# Side-chain replacements in a minibinder against a Treponema minor capsid protein

The target is a minor capsid protein from Treponema, possibly a single domain of it.

Target sequence: MIGRHLLIHSCTVKEVSGLNRDGGAKYGENILLEHVRIVPAYSVRRGTVGEEKDDKLLLFIDGVNSAPRGFIPKTDSAVFWQGQQYTVRAVTPCYTAGSGSLVHHWELSLV

Starting binder: FEGLSLRMKQLYAEFHRLAFRLHALGGSRYDREGDYLIDVAERSARGEYTLEEAERVYEEALEMMRRAQ

Every structure here is predicted, and every effect comes from comparing computed interfaces, not from measurement.

## Round 1: F1N, Y12M and A24Y

Q: With the starting binder as the template, how do the replacements F1N, Y12M and A24Y affect complex formation?

A: It is predicted to be strongly disfavoured. Binder Asn1 loses phenylalanine's contacts with target Pro40 and Tyr42, and Met12 loses tyrosine's with target Val39. Binder Tyr24 reaches target Cys94, Tyr95 and Thr96, but trades a backbone hydrogen bond with Ala97 for a bond to the Tyr95 backbone.

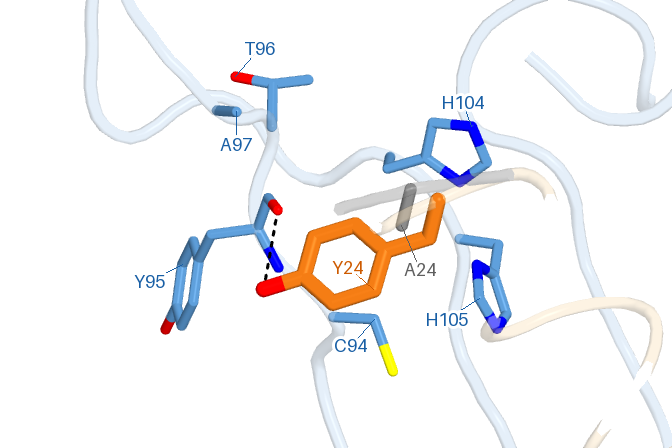
A24Y beside target Cys94 to Ala97, His104 and His105, with the old side chain gray, the new one orange and target residues blue. These views use one predicted model apiece and draw its polar contacts as dashes; the discussion ignores those that don't recur across predictions.

## Round 2: F20I

Q: Is it correct to say that the F20I variant outperforms the template?

A: No, it is predicted to underperform badly. Binder Phe20 lies against target Ile2, Arg37, Phe60 and His105. Isoleucine keeps all but Arg37, which suggests that a broad, flat ring fits here better than a short, branched chain.

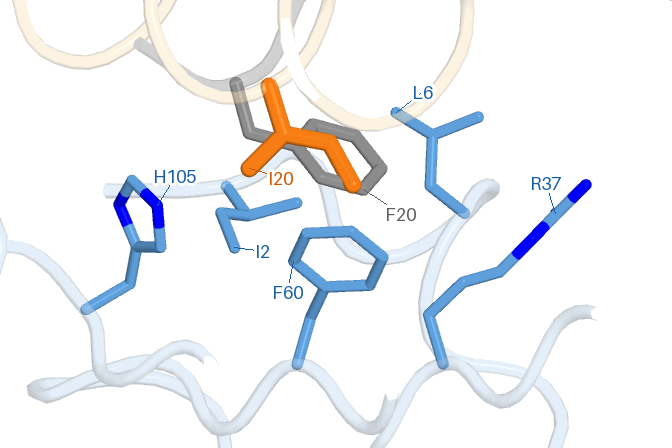
F20I among target Ile2, Leu6, Arg37, Phe60 and His105.

## Round 3: F1Y and A24Y

Q: Are F1Y and A24Y together affinity-enhancing, affinity-reducing or neutral?

A: Sharply affinity-reducing, by prediction. Binder Tyr1 keeps target Pro40 but loses Tyr42, while binder Tyr24 again gives up the bond to target Ala97. A bulky residue at 24 may hold the two backbones apart, though it is not tested alone.

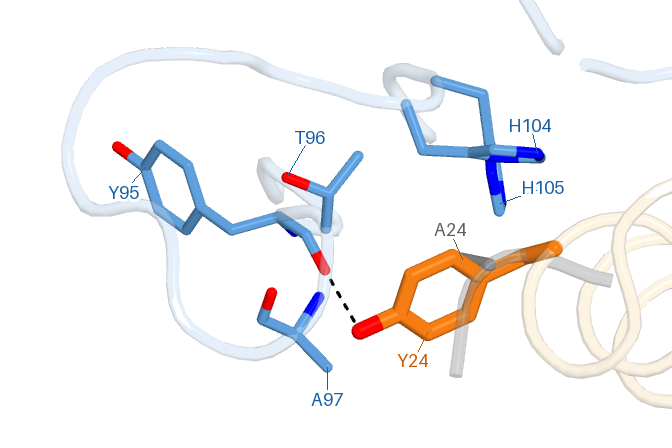
A24Y beside target Tyr95, Thr96, Ala97, His104 and His105.

## Round 4: H16D and G26I

Q: Is binding worse or better with H16D and G26I?

A: Predicted binding is worse. Binder Asp16 forms a salt bridge with target Arg37 but lacks histidine's contact with Val39, and binder Ile26 finds no stable partner. The binder shifts, pulling its Phe1 and Tyr12 off the target.

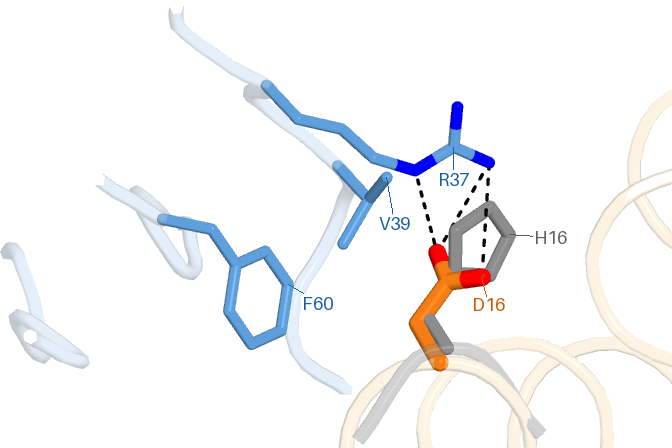
H16D with target Arg37, Val39 and Phe60.

## Round 5: R17I, F20V and E42Y

Q: Would a variant with R17I, F20V and E42Y be preferred over the template?

A: No, the template is expected to bind far better. The variant cannot be placed reliably, so its contacts are unknown. It lacks the binder's Phe20 ring and two side chains that form salt bridges, Arg17 with target Glu107 and Glu42 with target Arg37.

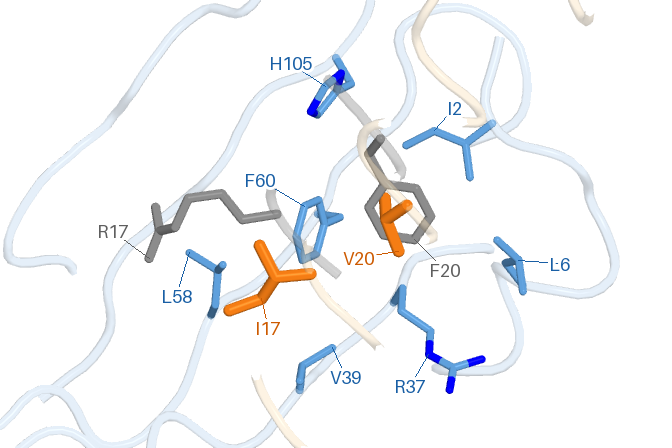
F20V and R17I with target Ile2, Arg37, Leu58, Phe60 and His105.

## Round 6: R17E and A24V

Q: What do R17E and A24V do to complex formation?

A: They are predicted to disfavour it. The binder docks differently, with its Glu17 paired to target Arg37 and its Val24 against target Ile2, Phe60 and His105. Reversing the charge that faces target Glu107 plausibly encourages this move.

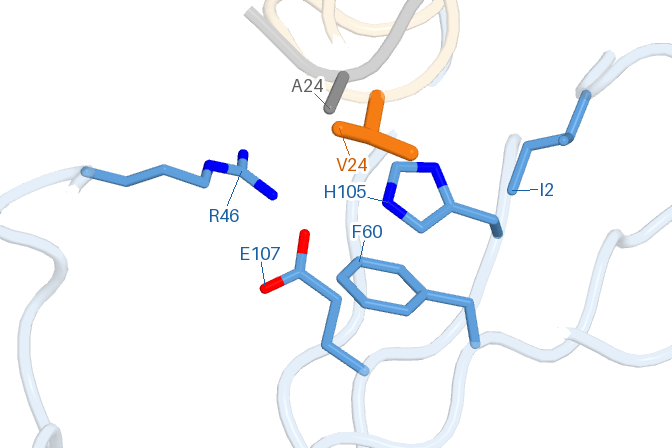
A24V near target Ile2, Phe60 and His105, with the old binder laid onto the new pose.

## Round 7: E42Y

Q: Does the E42Y variant outperform the template?

A: No, predicted performance is on par, and the template stays. Binder Tyr42 offers target Arg37 a hydrogen bond in place of a salt bridge, so a neutral polar partner seems sufficient. Binder His16 also stops resting against that arginine, without evident cost.

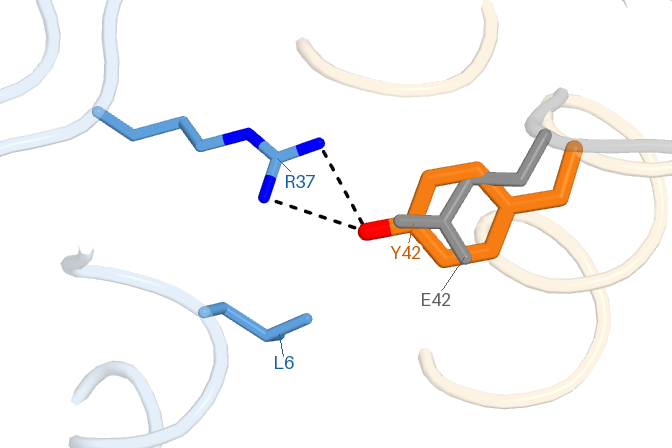
E42Y with target Leu6 and Arg37.

## Round 8: K9R, R21I and A24I

Q: Do K9R, R21I and A24I enhance affinity, reduce it or leave it alone?

A: They greatly reduce predicted affinity, and no dependable arrangement emerges. In the template, Lys9 meets target Tyr42, Arg21 pairs with target Glu107, and Ala24 bonds to target Ala97. Lost charge pairing and crowding at 24 are both possible causes.

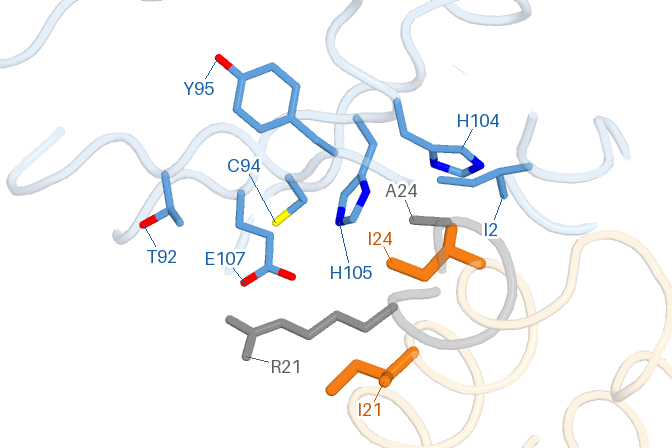
A24I and R21I with target Cys94, Tyr95, His104, His105 and Glu107.

## Round 9: Q10P and F20T

Q: Do Q10P and F20T make binding worse or better?

A: Far worse in the prediction, which leaves the binder's placement uncertain. Proline lacks a backbone NH and may disrupt the first helix where binder Gln10 meets target Tyr42. Threonine puts a small polar group in the largely hydrophobic site of binder Phe20.

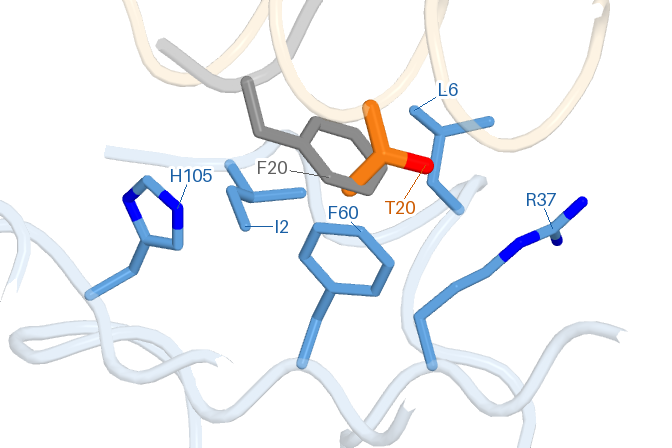
F20T among target Ile2, Leu6, Arg37, Phe60 and His105.

## Round 10: Q10H

Q: Would the Q10H variant be preferred for engaging the target?

A: No, it is expected to bind about as well as the template, which stays. Binder Gln10 leans on target Tyr42, whereas histidine hydrogen-bonds to that residue's backbone, and binder Leu6 gains target Val44. The exchange appears even.

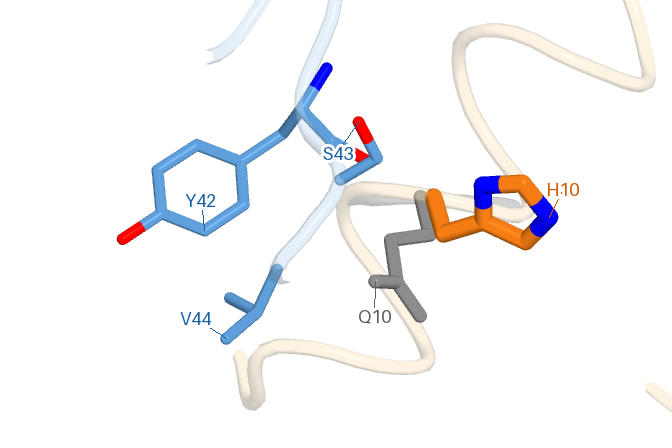
Q10H beside target Tyr42, Ser43 and Val44.

## Round 11: F1M

Q: How does F1M affect complex formation?

A: It is predicted to be favoured, and this variant becomes the template. Binder Phe1 rests on target Pro40 and Tyr42, yet Met1 holds no consistent contact in this model. The contacts do not explain the gain.

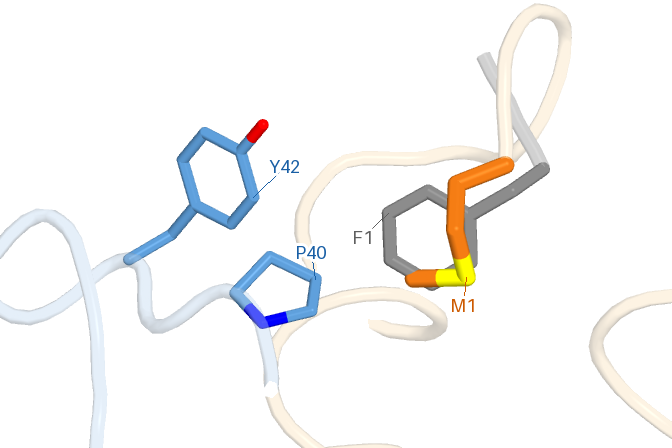
F1M with target Pro40 and Tyr42.

## Round 12: M1Y and D35F

Q: Is it correct that a variant with M1Y and D35F outperforms the template?

A: No, it is predicted to underperform. Binder Tyr1 settles on target Pro40 and Tyr42, and binder Phe35 covers target His5 and Leu6, which aspartate only grazes. Losses elsewhere may outweigh this: binder His16 no longer presses against target Arg37, nor binder Phe20 against target Leu6.

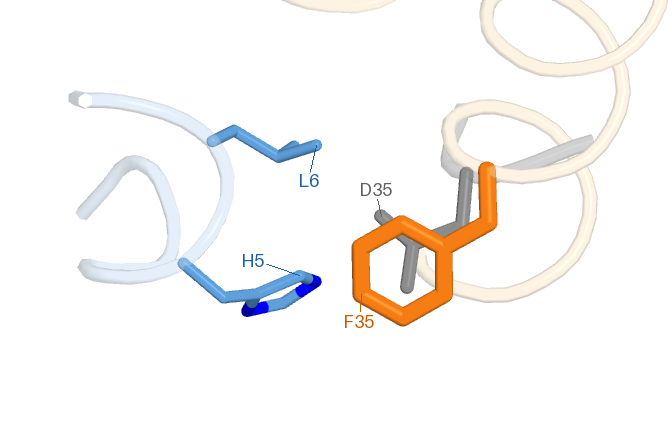
D35F with target His5 and Leu6.

## Round 13: M1W, L6I and L25W

Q: Is the combination of M1W, L6I and L25W affinity-enhancing, affinity-reducing or neutral?

A: Affinity-reducing, as modelled. Binder Trp1 gains target Pro40 and Tyr42, and binder Trp25 meets target Ala97 more fully than leucine does. Binder Ile6, however, loses target Tyr42. More aromatic contact does not ensure a better design.

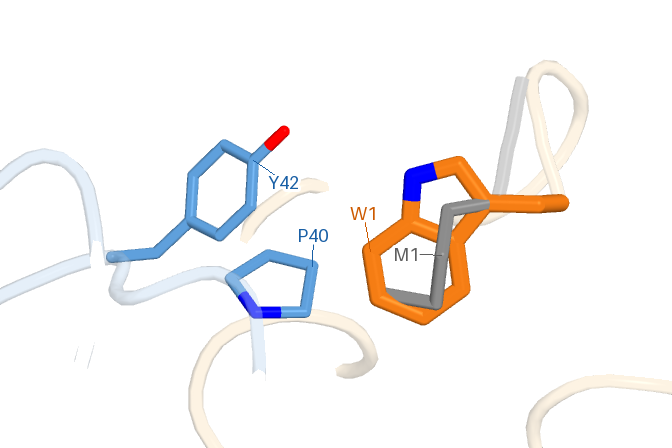
M1W with target Pro40 and Tyr42.

## Round 14: H23Q and I38V

Q: Is binding worse or better with H23Q and I38V?

A: Predicted binding is better, and both replacements join the template. Binder Gln23, like histidine, only skims the target, and binder Val38 keeps target Leu6. Binder Asp35 gains a hydrogen bond to target His5, while binder Phe20 loses target Leu6. Slimmer side chains may let the second helix settle closer.

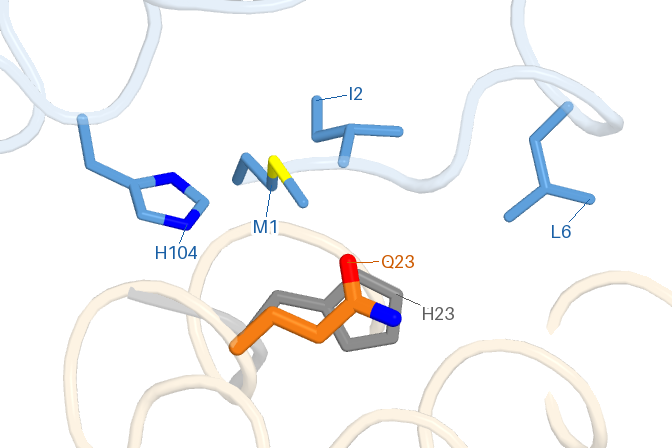
H23Q near target Met1, Ile2, Leu6 and His104.

## Round 15: Q10M and V38E

Q: Would a variant with Q10M and V38E be preferred over the template?

A: No, the template is expected to bind better. Binder Met10 still touches target Tyr42 but lacks the hydrogen bond that this template's Gln10 makes to its backbone. Binder Glu38 sets a charge against hydrophobic target Leu6, probably a poor match. Binder Met1 also loses target Tyr42, and binder His16 loses target Arg37.

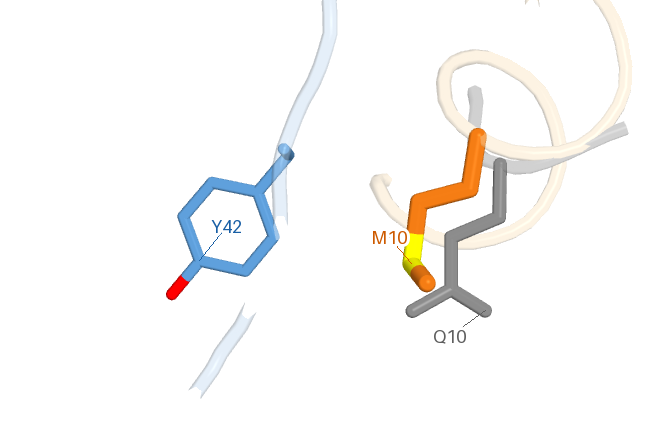
Q10M beside target Tyr42.

## Round 16: A13G, G27E and D35E

Q: What do A13G, G27E and D35E do to complex formation?

A: They are predicted to favour it, and all three enter the template. On the binder, Gly13 remains at the margin of contact, Glu27 has no regular partner, and Glu35 keeps the hydrogen bond to target His5. A new backbone hydrogen bond between binder Gln23 and target His104 may contribute, but no single replacement can be credited.

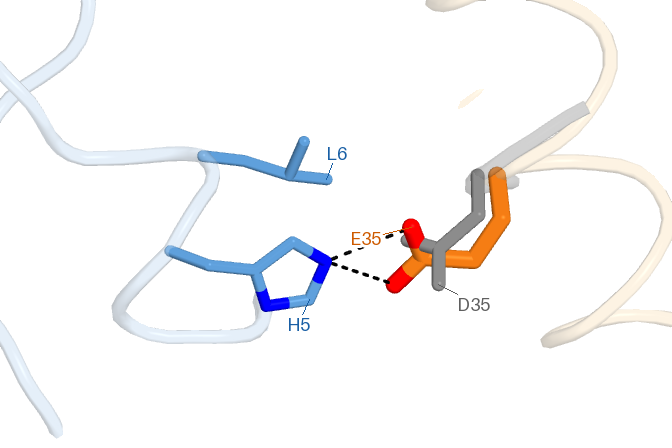
D35E with target His5 and Leu6.

## Round 17: H16N and E42K

Q: Does a variant with H16N and E42K outperform the template?

A: No, its computed binding falls far short. Both binder positions lose target Arg37: Asn16 keeps only target Phe60, and Lys42 brings a positive charge that the arginine likely repels. The binder's hydrogen bonds to target His5 and His104 vanish too.

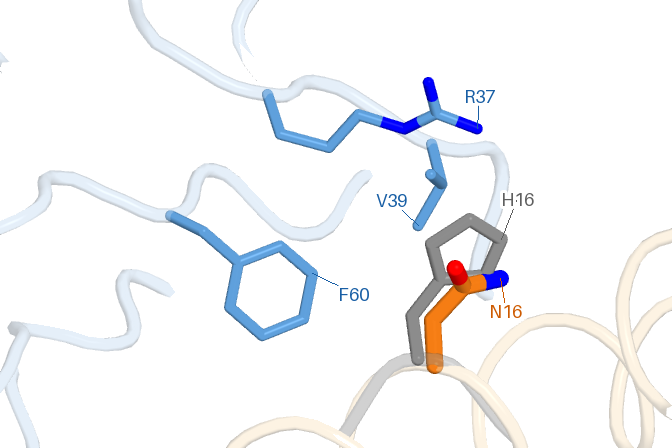
H16N with target Arg37, Val39 and Phe60.

## Round 18: G13A and Q23Y

Q: Are G13A and Q23Y together affinity-enhancing, affinity-reducing or neutral?

A: Affinity-reducing, by prediction. Binder Ala13 gains target Ala41, and binder Tyr23 gains target Ile2 and Leu6. These contacts apparently fail to offset the lost backbone bond to target His104. Binder His16 also loses its packing against target Arg37.

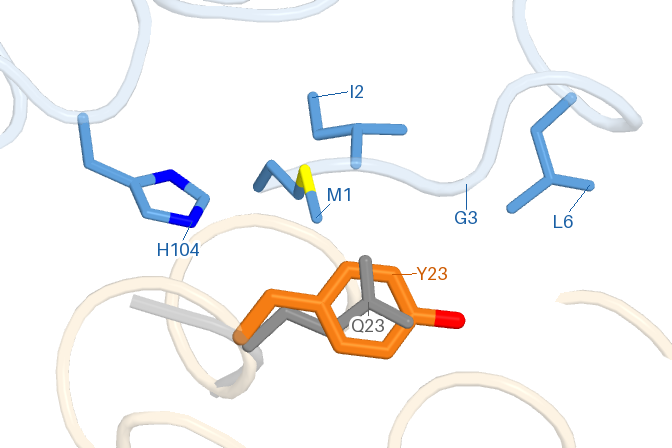
Q23Y near target Met1, Ile2, Gly3, Leu6 and His104.

## The resulting design

The best design is the template from round 16, carrying F1M, A13G, H23Q, G27E, D35E and I38V. Its interface is modelled with confidence, and it is predicted to bind far better than the starting binder.

Final binder: MEGLSLRMKQLYGEFHRLAFRLQALGESRYDREGEYLVDVAERSARGEYTLEEAERVYEEALEMMRRAQ

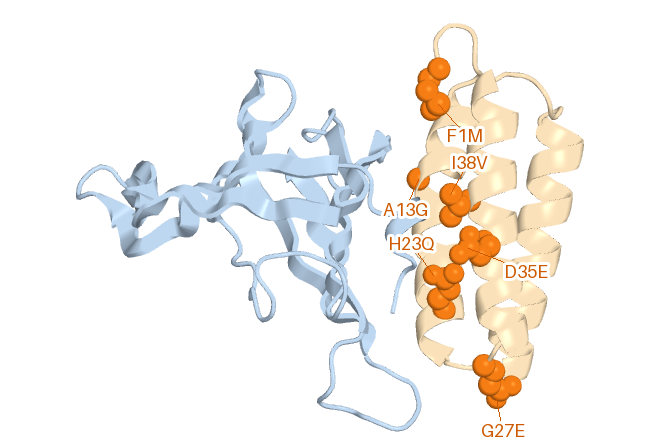
The whole final complex, with the target pale blue, the binder pale orange and side chains that differ from the start as orange spheres.

## What this target wants from a binder

The predictions favour keeping the centre of the binder's first helix. The clearest case is aromatic Phe20, set against target Ile2, Arg37, Phe60 and His105. Evidence from combined replacements also supports binder His16, which both hydrogen-bonds and packs at target Arg37, positive Arg17 and Arg21 opposite target Glu107, and a small Ala24 beside the backbone of target Ala97.

Around that centre, binder Met1, Leu6, Lys9 and Gln10 gather at target Tyr42, with histidine tolerated at 10, and binder Tyr12 covers target Val39 and Pro40. The favoured binder also offers Gln23 to target His104, an acidic residue at 35 to target His5, a modest hydrophobic residue at 38 to target Leu6, and glutamate at 42 to target Arg37, where tyrosine serves about as well.

The predictions argue against shrinking binder Phe20 and, less directly, against reversing the charge at 17 or 42, placing proline in the first helix, charging position 38, or adding bulky aromatic rings at 23, 24 or 35. At position 1, methionine is favoured over phenylalanine even though the ring makes more contact.